Designing a minibinder against an Aliarcobacter response regulator

Target, a response regulator from Aliarcobacter (possibly one domain of it): MHFSKQNVLIVEDDIETLEIMTEVFEPIFFKVYQAKDGYEAIENFQKNKIDVILCDINIPKLNGLDVVNNIRKANNDVVIIMVSAYSDSETLLKALNSVIQGYIVKPITSNKVKNILEKIDYHQNKDHPNQKIKLNDFITLDLLNSSS

Starting binder: NREQIELVLQILRDFMPDASEEFARKAESGELSPEEREKEKQELRKIMREVREKMRELRRELEELERQ

A model of the two together, with the target as the first chain:
């Protein structure tokens, strides 16, 4: 219900996978935007109102973590869910240093995305402020990783 | 911040079964040669070890925050 008024950007370099994901998410979201690389992802985000980003980490030109960091310089509100194969263990731990709201092991399904979005909605509604996950909160993640 | 630590813990809790399930599916499907299967199994074990260590660190941080 909440998602039917929200726009999603899907970032995936495999065109067949991108088309399948679009078919899966079109009935769930108001509008589905597509990007096949990191520069397209940033361009589409700038040109359109995007509420949710489903971003593969391993994409050409500008990888998914770089996309996240670029977007977060100017926008703290968009929900970002990273998508990766489980064999990218170093990428998972690096992604935890970024300001993201979810991480999905491929294959992506509507249920995995809905579960993440419902948990985000629950936390925002349970607590008074609707913006519990903000950019200035990820400083704690850097300290927990001891990577600084 | 407690909310950020809880979010990361939830991501890691969801990751572990999803990764195990996907490996099992690939192993049963015949997608992987025996050599590829063993290699991915060892990488999965390494990932799980690292994830468990991270979760233990985060749980300690939550306990520290609760005492404050």
């Amino acid at each position: 219900m909440h998602f039917s008024k929200q726009n999603v950007l899907i970032v995936e370099d495999d065109i067949e996978t991108l088309e399948i994901m679009t078919e899966v998410f079109e009935p769930i979201f108001f509008k589905v935007y597509q990007a096949k690389d990191g520069y397209e992802a940033i361009e589409n985000f700038q040109k359109n109102k995007i509420d949710v980003i489903l971003c593969d980490i391993n994409i050409p030109k500008l990888n998914g973590l770089d996309v996240v960091n670029n977007i977060r310089k100017a926008n703290n509100d968009v929900v970002i869910i990273m998508v990766s194969a489980y064999s990218d263990s170093e990428t998972l731990l690096k992604a935890l240093n970024s300001v993201i709201q979810g991480y999905i092991v491929k294959p992506i399904t509507s249920n995995k995305v809905k579960n993440i979005l419902e948990k985000i909605d629950y936390h925002q509604n349970k607590d008074h402020p609707n913006q519990k996950i903000k950019l200035n909160d990820f400083i704690t993640l850097d300290l927990l990783n001891s990577s600084s | 911040n407690r909310e950020q630590i809880e979010l990361v813990l939830q991501i890691l809790r969801d990751f572990m079964p999803d990764a195990s399930e996907e490996f099992a599916r690939k192993a049963e499907s015949g997608e992987l040669s025996p050599e590829e299967r063993e290699k991915e199994k060892q990488e999965l074990r390494k990932i799980m070890r690292e994830v468990r260590e991270k979760m233990r660190e985060l749980r300690r941080e939550l306990e520290e925050l609760e005492r404050q």

All structures and binding effects here come from computation, not measurement.

1. Problem: What would you expect from applying Gln10Trp/Ile47Asn to the starting binder? Solution: Expect stronger binding, probably. On the binder's first helix, Gln10 packs against target Lys119, while the larger Trp also reaches Glu118 and Tyr122. On the second helix, Ile47 rests on target Ser87 and Ser89, whereas Asn packs against Asp88 and hydrogen-bonds to Ser89's side chain and backbone. The binder shifts, and either change could be responsible for the gain. Both enter the running best.

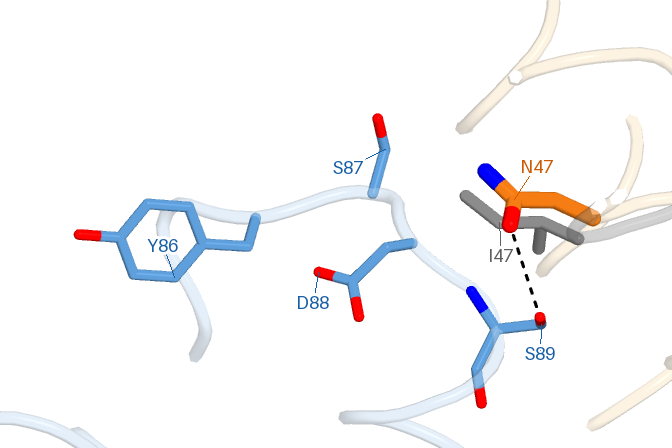
Ile47Asn beside target Ser87, Asp88 and Ser89, with the old side chain gray, the new one orange and target residues blue. In every panel, a dashed line is a polar contact in that particular model; the text follows the consensus of the predictions, so the two can differ.

2. Problem: Is binding preserved, improved or reduced following Asp14Gln? Solution: Predicted to be greatly reduced. Binder Asp14, on the first helix, forms a salt bridge with target Lys119. With neutral Gln, no reliable bound arrangement emerges, suggesting that the charge matters here. The running best stands.

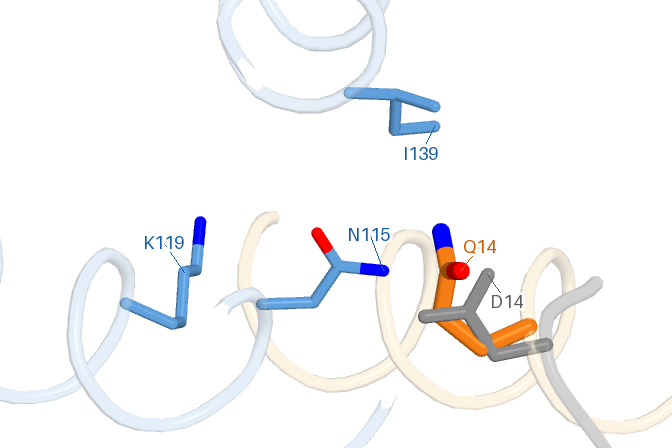
Asp14Gln with target Asn115 and Lys119.

3. Problem: Does Glu6Gln help or hurt? Solution: Neither, by prediction. Binder Glu6 only grazes target Tyr122, and Gln hydrogen-bonds to it. Meanwhile binder Glu3 loses a salt bridge to target Lys126, which may offset the new bond. The change is not kept.

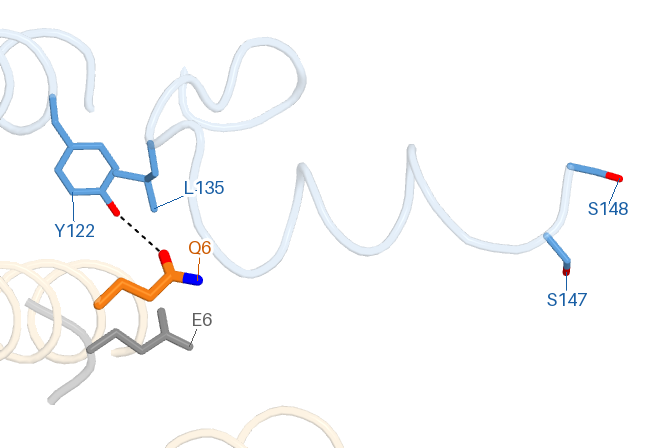
Glu6Gln near target Tyr122.

4. Problem: Is Glu3Gln/Glu22Ile worth making? Solution: Probably not; binding is predicted to fall sharply. Gln3 gives up Glu3's salt bridge to target Lys126 and only brushes His123 and Gln124. Further along the first helix, Ile22 packs against target Val105, where Glu22 made only glancing contacts nearby. The binder shifts, and its Trp10 leaves target Tyr122. The two effects cannot be separated, and neither change is kept.

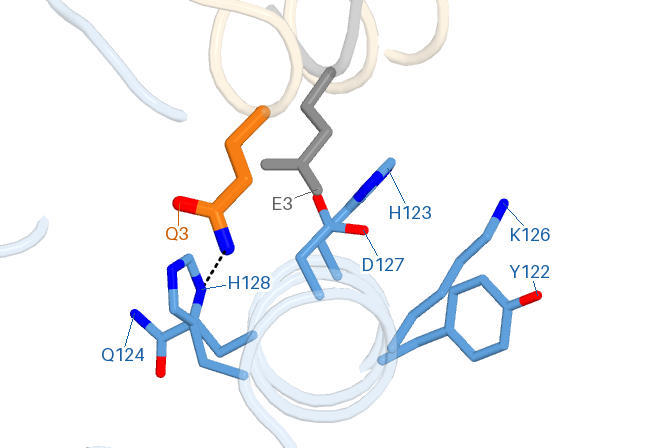
Glu3Gln with target His123, Gln124 and Lys126.

5. Problem: Is Glu6Ser/Leu12Gln expected to improve, impair or maintain binding? Solution: It is predicted to impair binding severely, with no convincing complex modelled. Binder Glu6 has little contact to lose, but Leu12 lies against target Leu92 and Leu96. Polar Gln facing those leucines is the likelier cause, though this pair cannot prove it. Both changes are dropped.

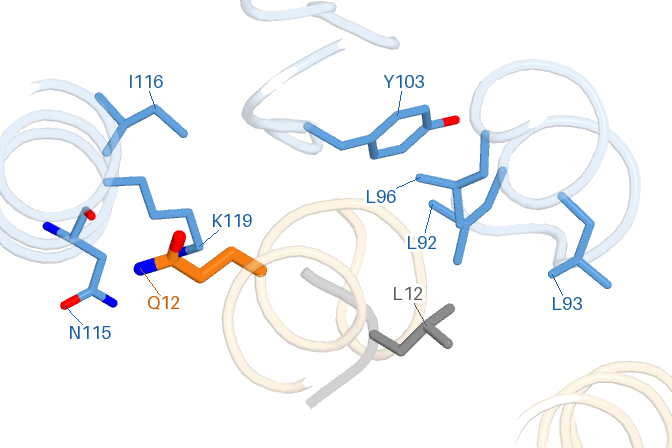
Leu12Gln, laid onto the earlier design's pose, with target Leu92 and Leu96.

6. Problem: What would you expect from Ile11Ala/Glu50Asp? Solution: Expect much weaker binding, likely. Binder Ile11 nestles against target Leu96, Gln101, Gly102 and Lys119, and binder Glu50, on the second helix, hydrogen-bonds to target Ser89. Both replacements are shorter and may fall short of these partners. No dependable pose results, and the running best stays.

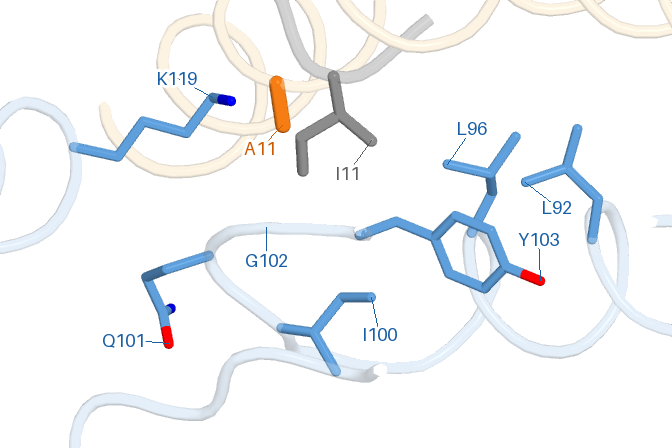
Ile11Ala among target Leu96, Gln101, Gly102 and Lys119.

7. Problem: Is binding preserved, improved or reduced following Leu7Asn? Solution: Improved, in the prediction. Binder Leu7 packs against target Gln101 and Lys119, both polar. Asn instead hydrogen-bonds to the backbone of target Ile100 and to His123, which it also packs against. An amide seems to suit this polar spot better than a hydrocarbon. Asn7 joins the running best.

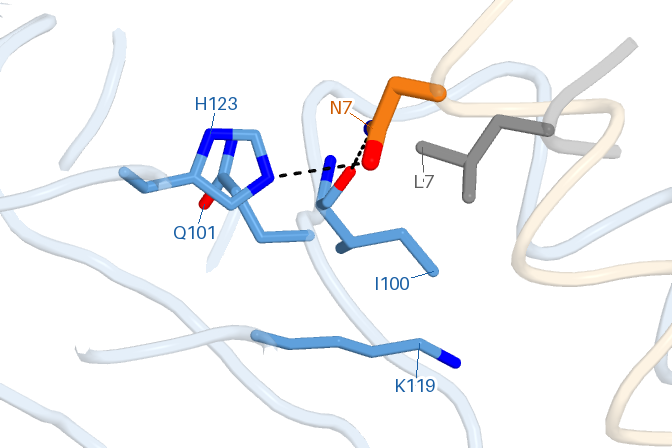
Leu7Asn with target Ile100, Gln101, Lys119 and His123.

8. Problem: Does Ile11Lys help or hurt? Solution: It is predicted to hurt badly. Binder Ile11 now fits against target Leu96, Ile100, Gln101 and Gly102. Lys would bring a charge into this largely nonpolar site, which probably explains why the candidate finds no trustworthy pose. Ile11 stays.

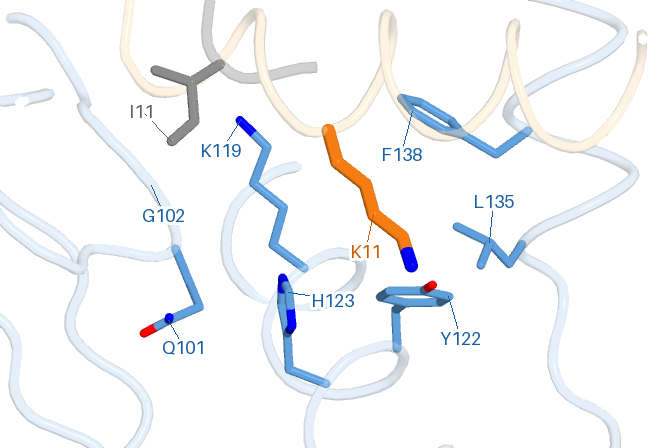
Ile11Lys, laid onto the earlier design's pose, near target Gln101, Gly102 and Lys119.

9. Problem: Is Leu12Gln worth making by itself? Solution: Probably not; a large loss of binding is predicted. Binder Leu12 covers target Leu92 and Leu96, and with Gln the complex again cannot be modelled with confidence. This change alone could therefore account for candidate 5, probably because an amide is a poor partner for leucines. Leu12 stays.

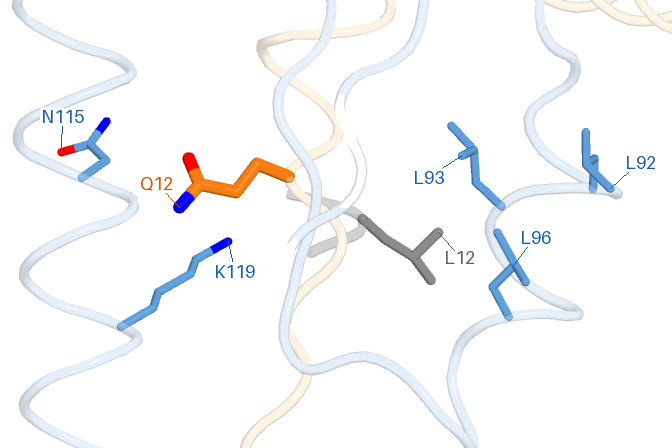
Leu12Gln facing target Leu92, Leu93 and Leu96.

10. Problem: Is Asp18Gln expected to improve, impair or maintain binding? Solution: It is predicted to improve binding. Binder Asp18, on the first helix, hydrogen-bonds to the backbone of target Val105 and packs against Val105 and Lys112. Gln keeps these contacts and adds a bond to the backbone of target Tyr103, plausibly because its longer side chain can both donate and accept hydrogen bonds. Binder Asn7 also trades target His123 for Lys119, and binder Trp10 moves from target Tyr122 to Asn115 and Ile116. Gln18 is carried forward.

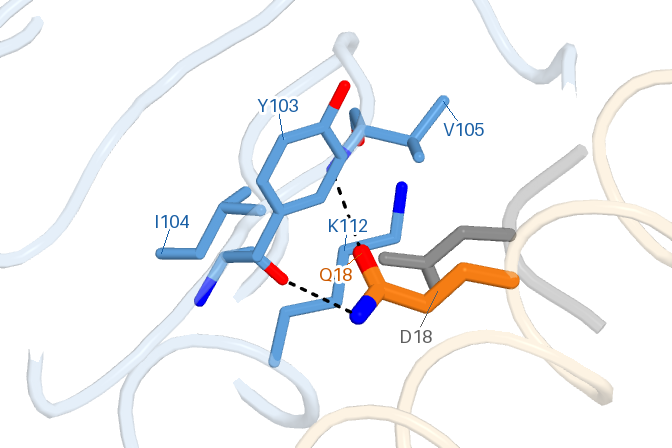
Asp18Gln with target Tyr103, Val105 and Lys112.

11. Problem: What would you expect from Phe15Ala? Solution: Expect far weaker binding, likely. The ring of binder Phe15 spans target Ser87, Leu92, Tyr103 and Val105, while Ala reaches only Leu92, presumably leaving a hydrophobic gap. The binder shifts, and its Asn47 loses the bond to target Ser89's backbone. Phe15 is retained.

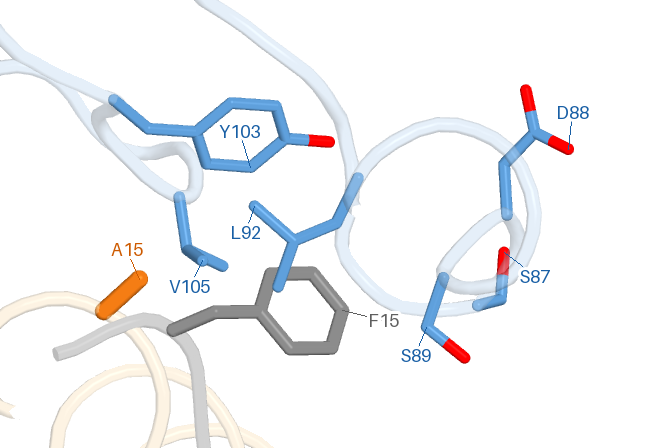
Phe15Ala among target Ser87, Leu92, Tyr103 and Val105.

12. Problem: Is binding preserved, improved or reduced following Ile11His/Gln18Phe? Solution: Predicted to be sharply reduced, with no credible pose. His puts a polar ring where binder Ile11 meets target Leu96 and Ile100. The Phe side chain cannot make binder Gln18's hydrogen bonds to the target backbone. Either could be the cause, and neither is kept.

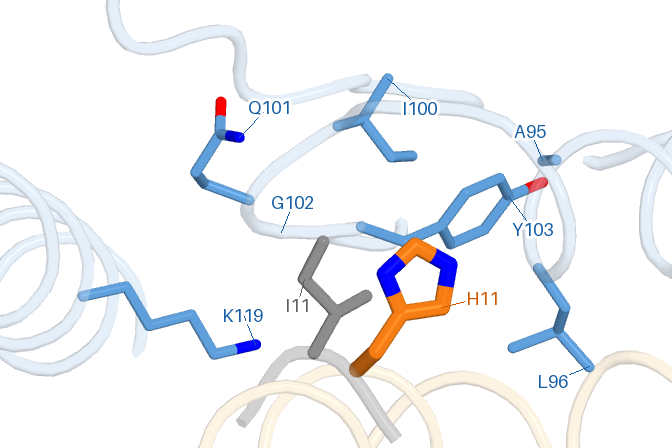
Ile11His with target Leu96, Ile100, Gln101 and Gly102.

13. Problem: Does Asn47Ile help or hurt? Solution: It hurts, by prediction. Restoring Ile gives broader packing, from target Tyr86 to Ser89, but removes both of Asn's hydrogen bonds to Ser89. This polar stretch apparently rewards hydrogen bonding more than coverage, which supports a role for Asn47 in candidate 1. Asn47 remains.

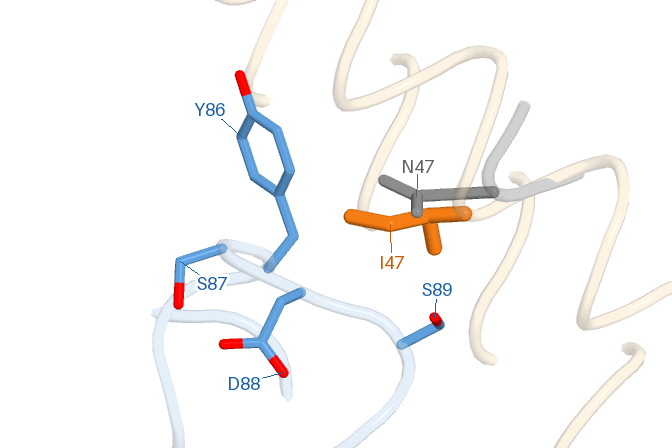
Asn47Ile beside target Tyr86, Ser87, Asp88 and Ser89.

14. Problem: Is Gln18Gly/Arg59His worth making? Solution: Probably not; binding is predicted to drop steeply. Gly loses binder Gln18's bonds to target Tyr103 and Val105 and may also loosen the helix, and the binder shifts. Binder position 59, on the second helix, makes no lasting contact as Arg or His, so Gly18 is the likelier cause. Both changes are discarded.

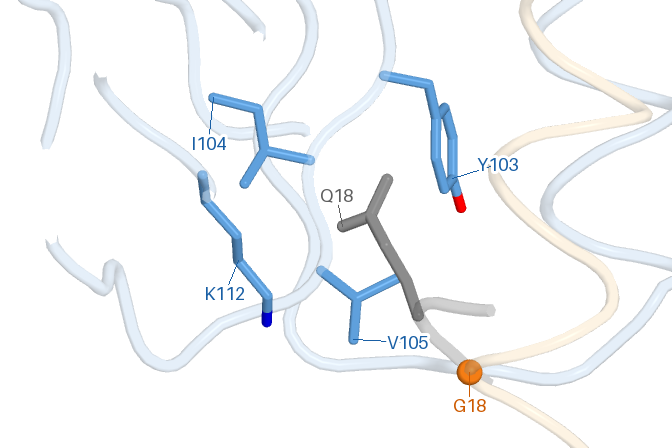
Gln18Gly with target Tyr103, Val105 and Lys112.

15. Problem: Is Arg13His expected to improve, impair or maintain binding? Solution: It is predicted to maintain binding. Although binder position 13 lies on the first helix, neither Arg nor His there engages the target consistently. The running best is unchanged.

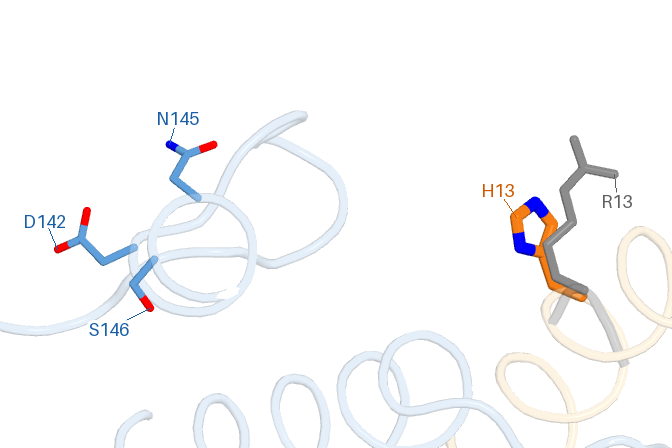
Arg13His with target Asp142, Asn145 and Ser146.

16. Problem: What would you expect from Trp10Val? Solution: Expect roughly unchanged binding. Binder Trp10 packs against target Asn115, Ile116 and Lys119, while Val only skims Lys119. The binder shifts, its Asp14 regains the salt bridge to target Lys119, and its Asn7 switches back to target His123. These adjustments may compensate, so the large ring appears dispensable. The running best keeps Trp10.

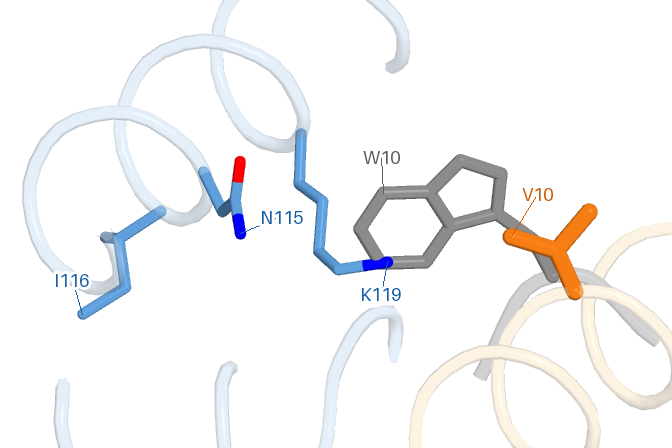
Trp10Val with target Asn115, Ile116 and Lys119.

The best design overall is candidate 10, carrying Leu7Asn/Gln10Trp/Asp18Gln/Ile47Asn. It is predicted to bind far better than the start, through a confidently modelled interface.

Final binder: NREQIENVLWILRDFMPQASEEFARKAESGELSPEEREKEKQELRKNMREVREKMRELRRELEELERQ

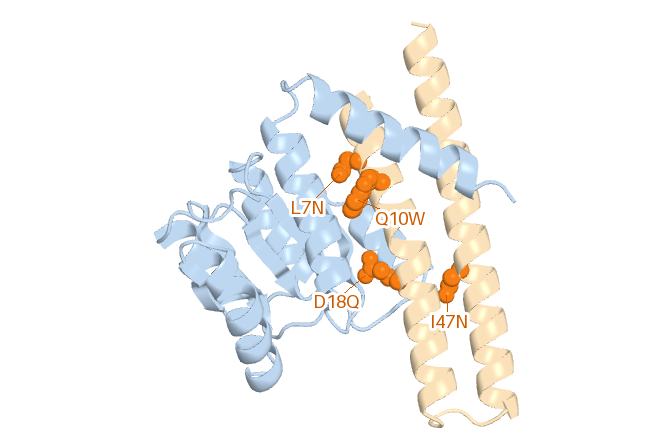
The final complex, with the target pale blue, the binder pale orange and side chains that differ from the start as orange spheres.

The predictions favor a hydrophobic core on the binder's first helix: Ile11 against target Leu96 and Ile100, Leu12 against target Leu92 and Leu96, and Phe15 across target Leu92, Tyr103 and Val105. Around that core they favor amides that hydrogen-bond to the target backbone: binder Asn7 to Ile100, Gln18 to Tyr103 and Val105, and Asn47 to Ser89. They also favor keeping the acid of binder Asp14 near target Lys119, although that salt bridge comes and goes between models.

Binder positions 6, 10 and 13 each tolerate the replacement tried alone there. The predictions argue against shrinking core side chains or making them polar or charged, against swapping the amides for hydrocarbons and, less certainly, against Gly at binder position 18.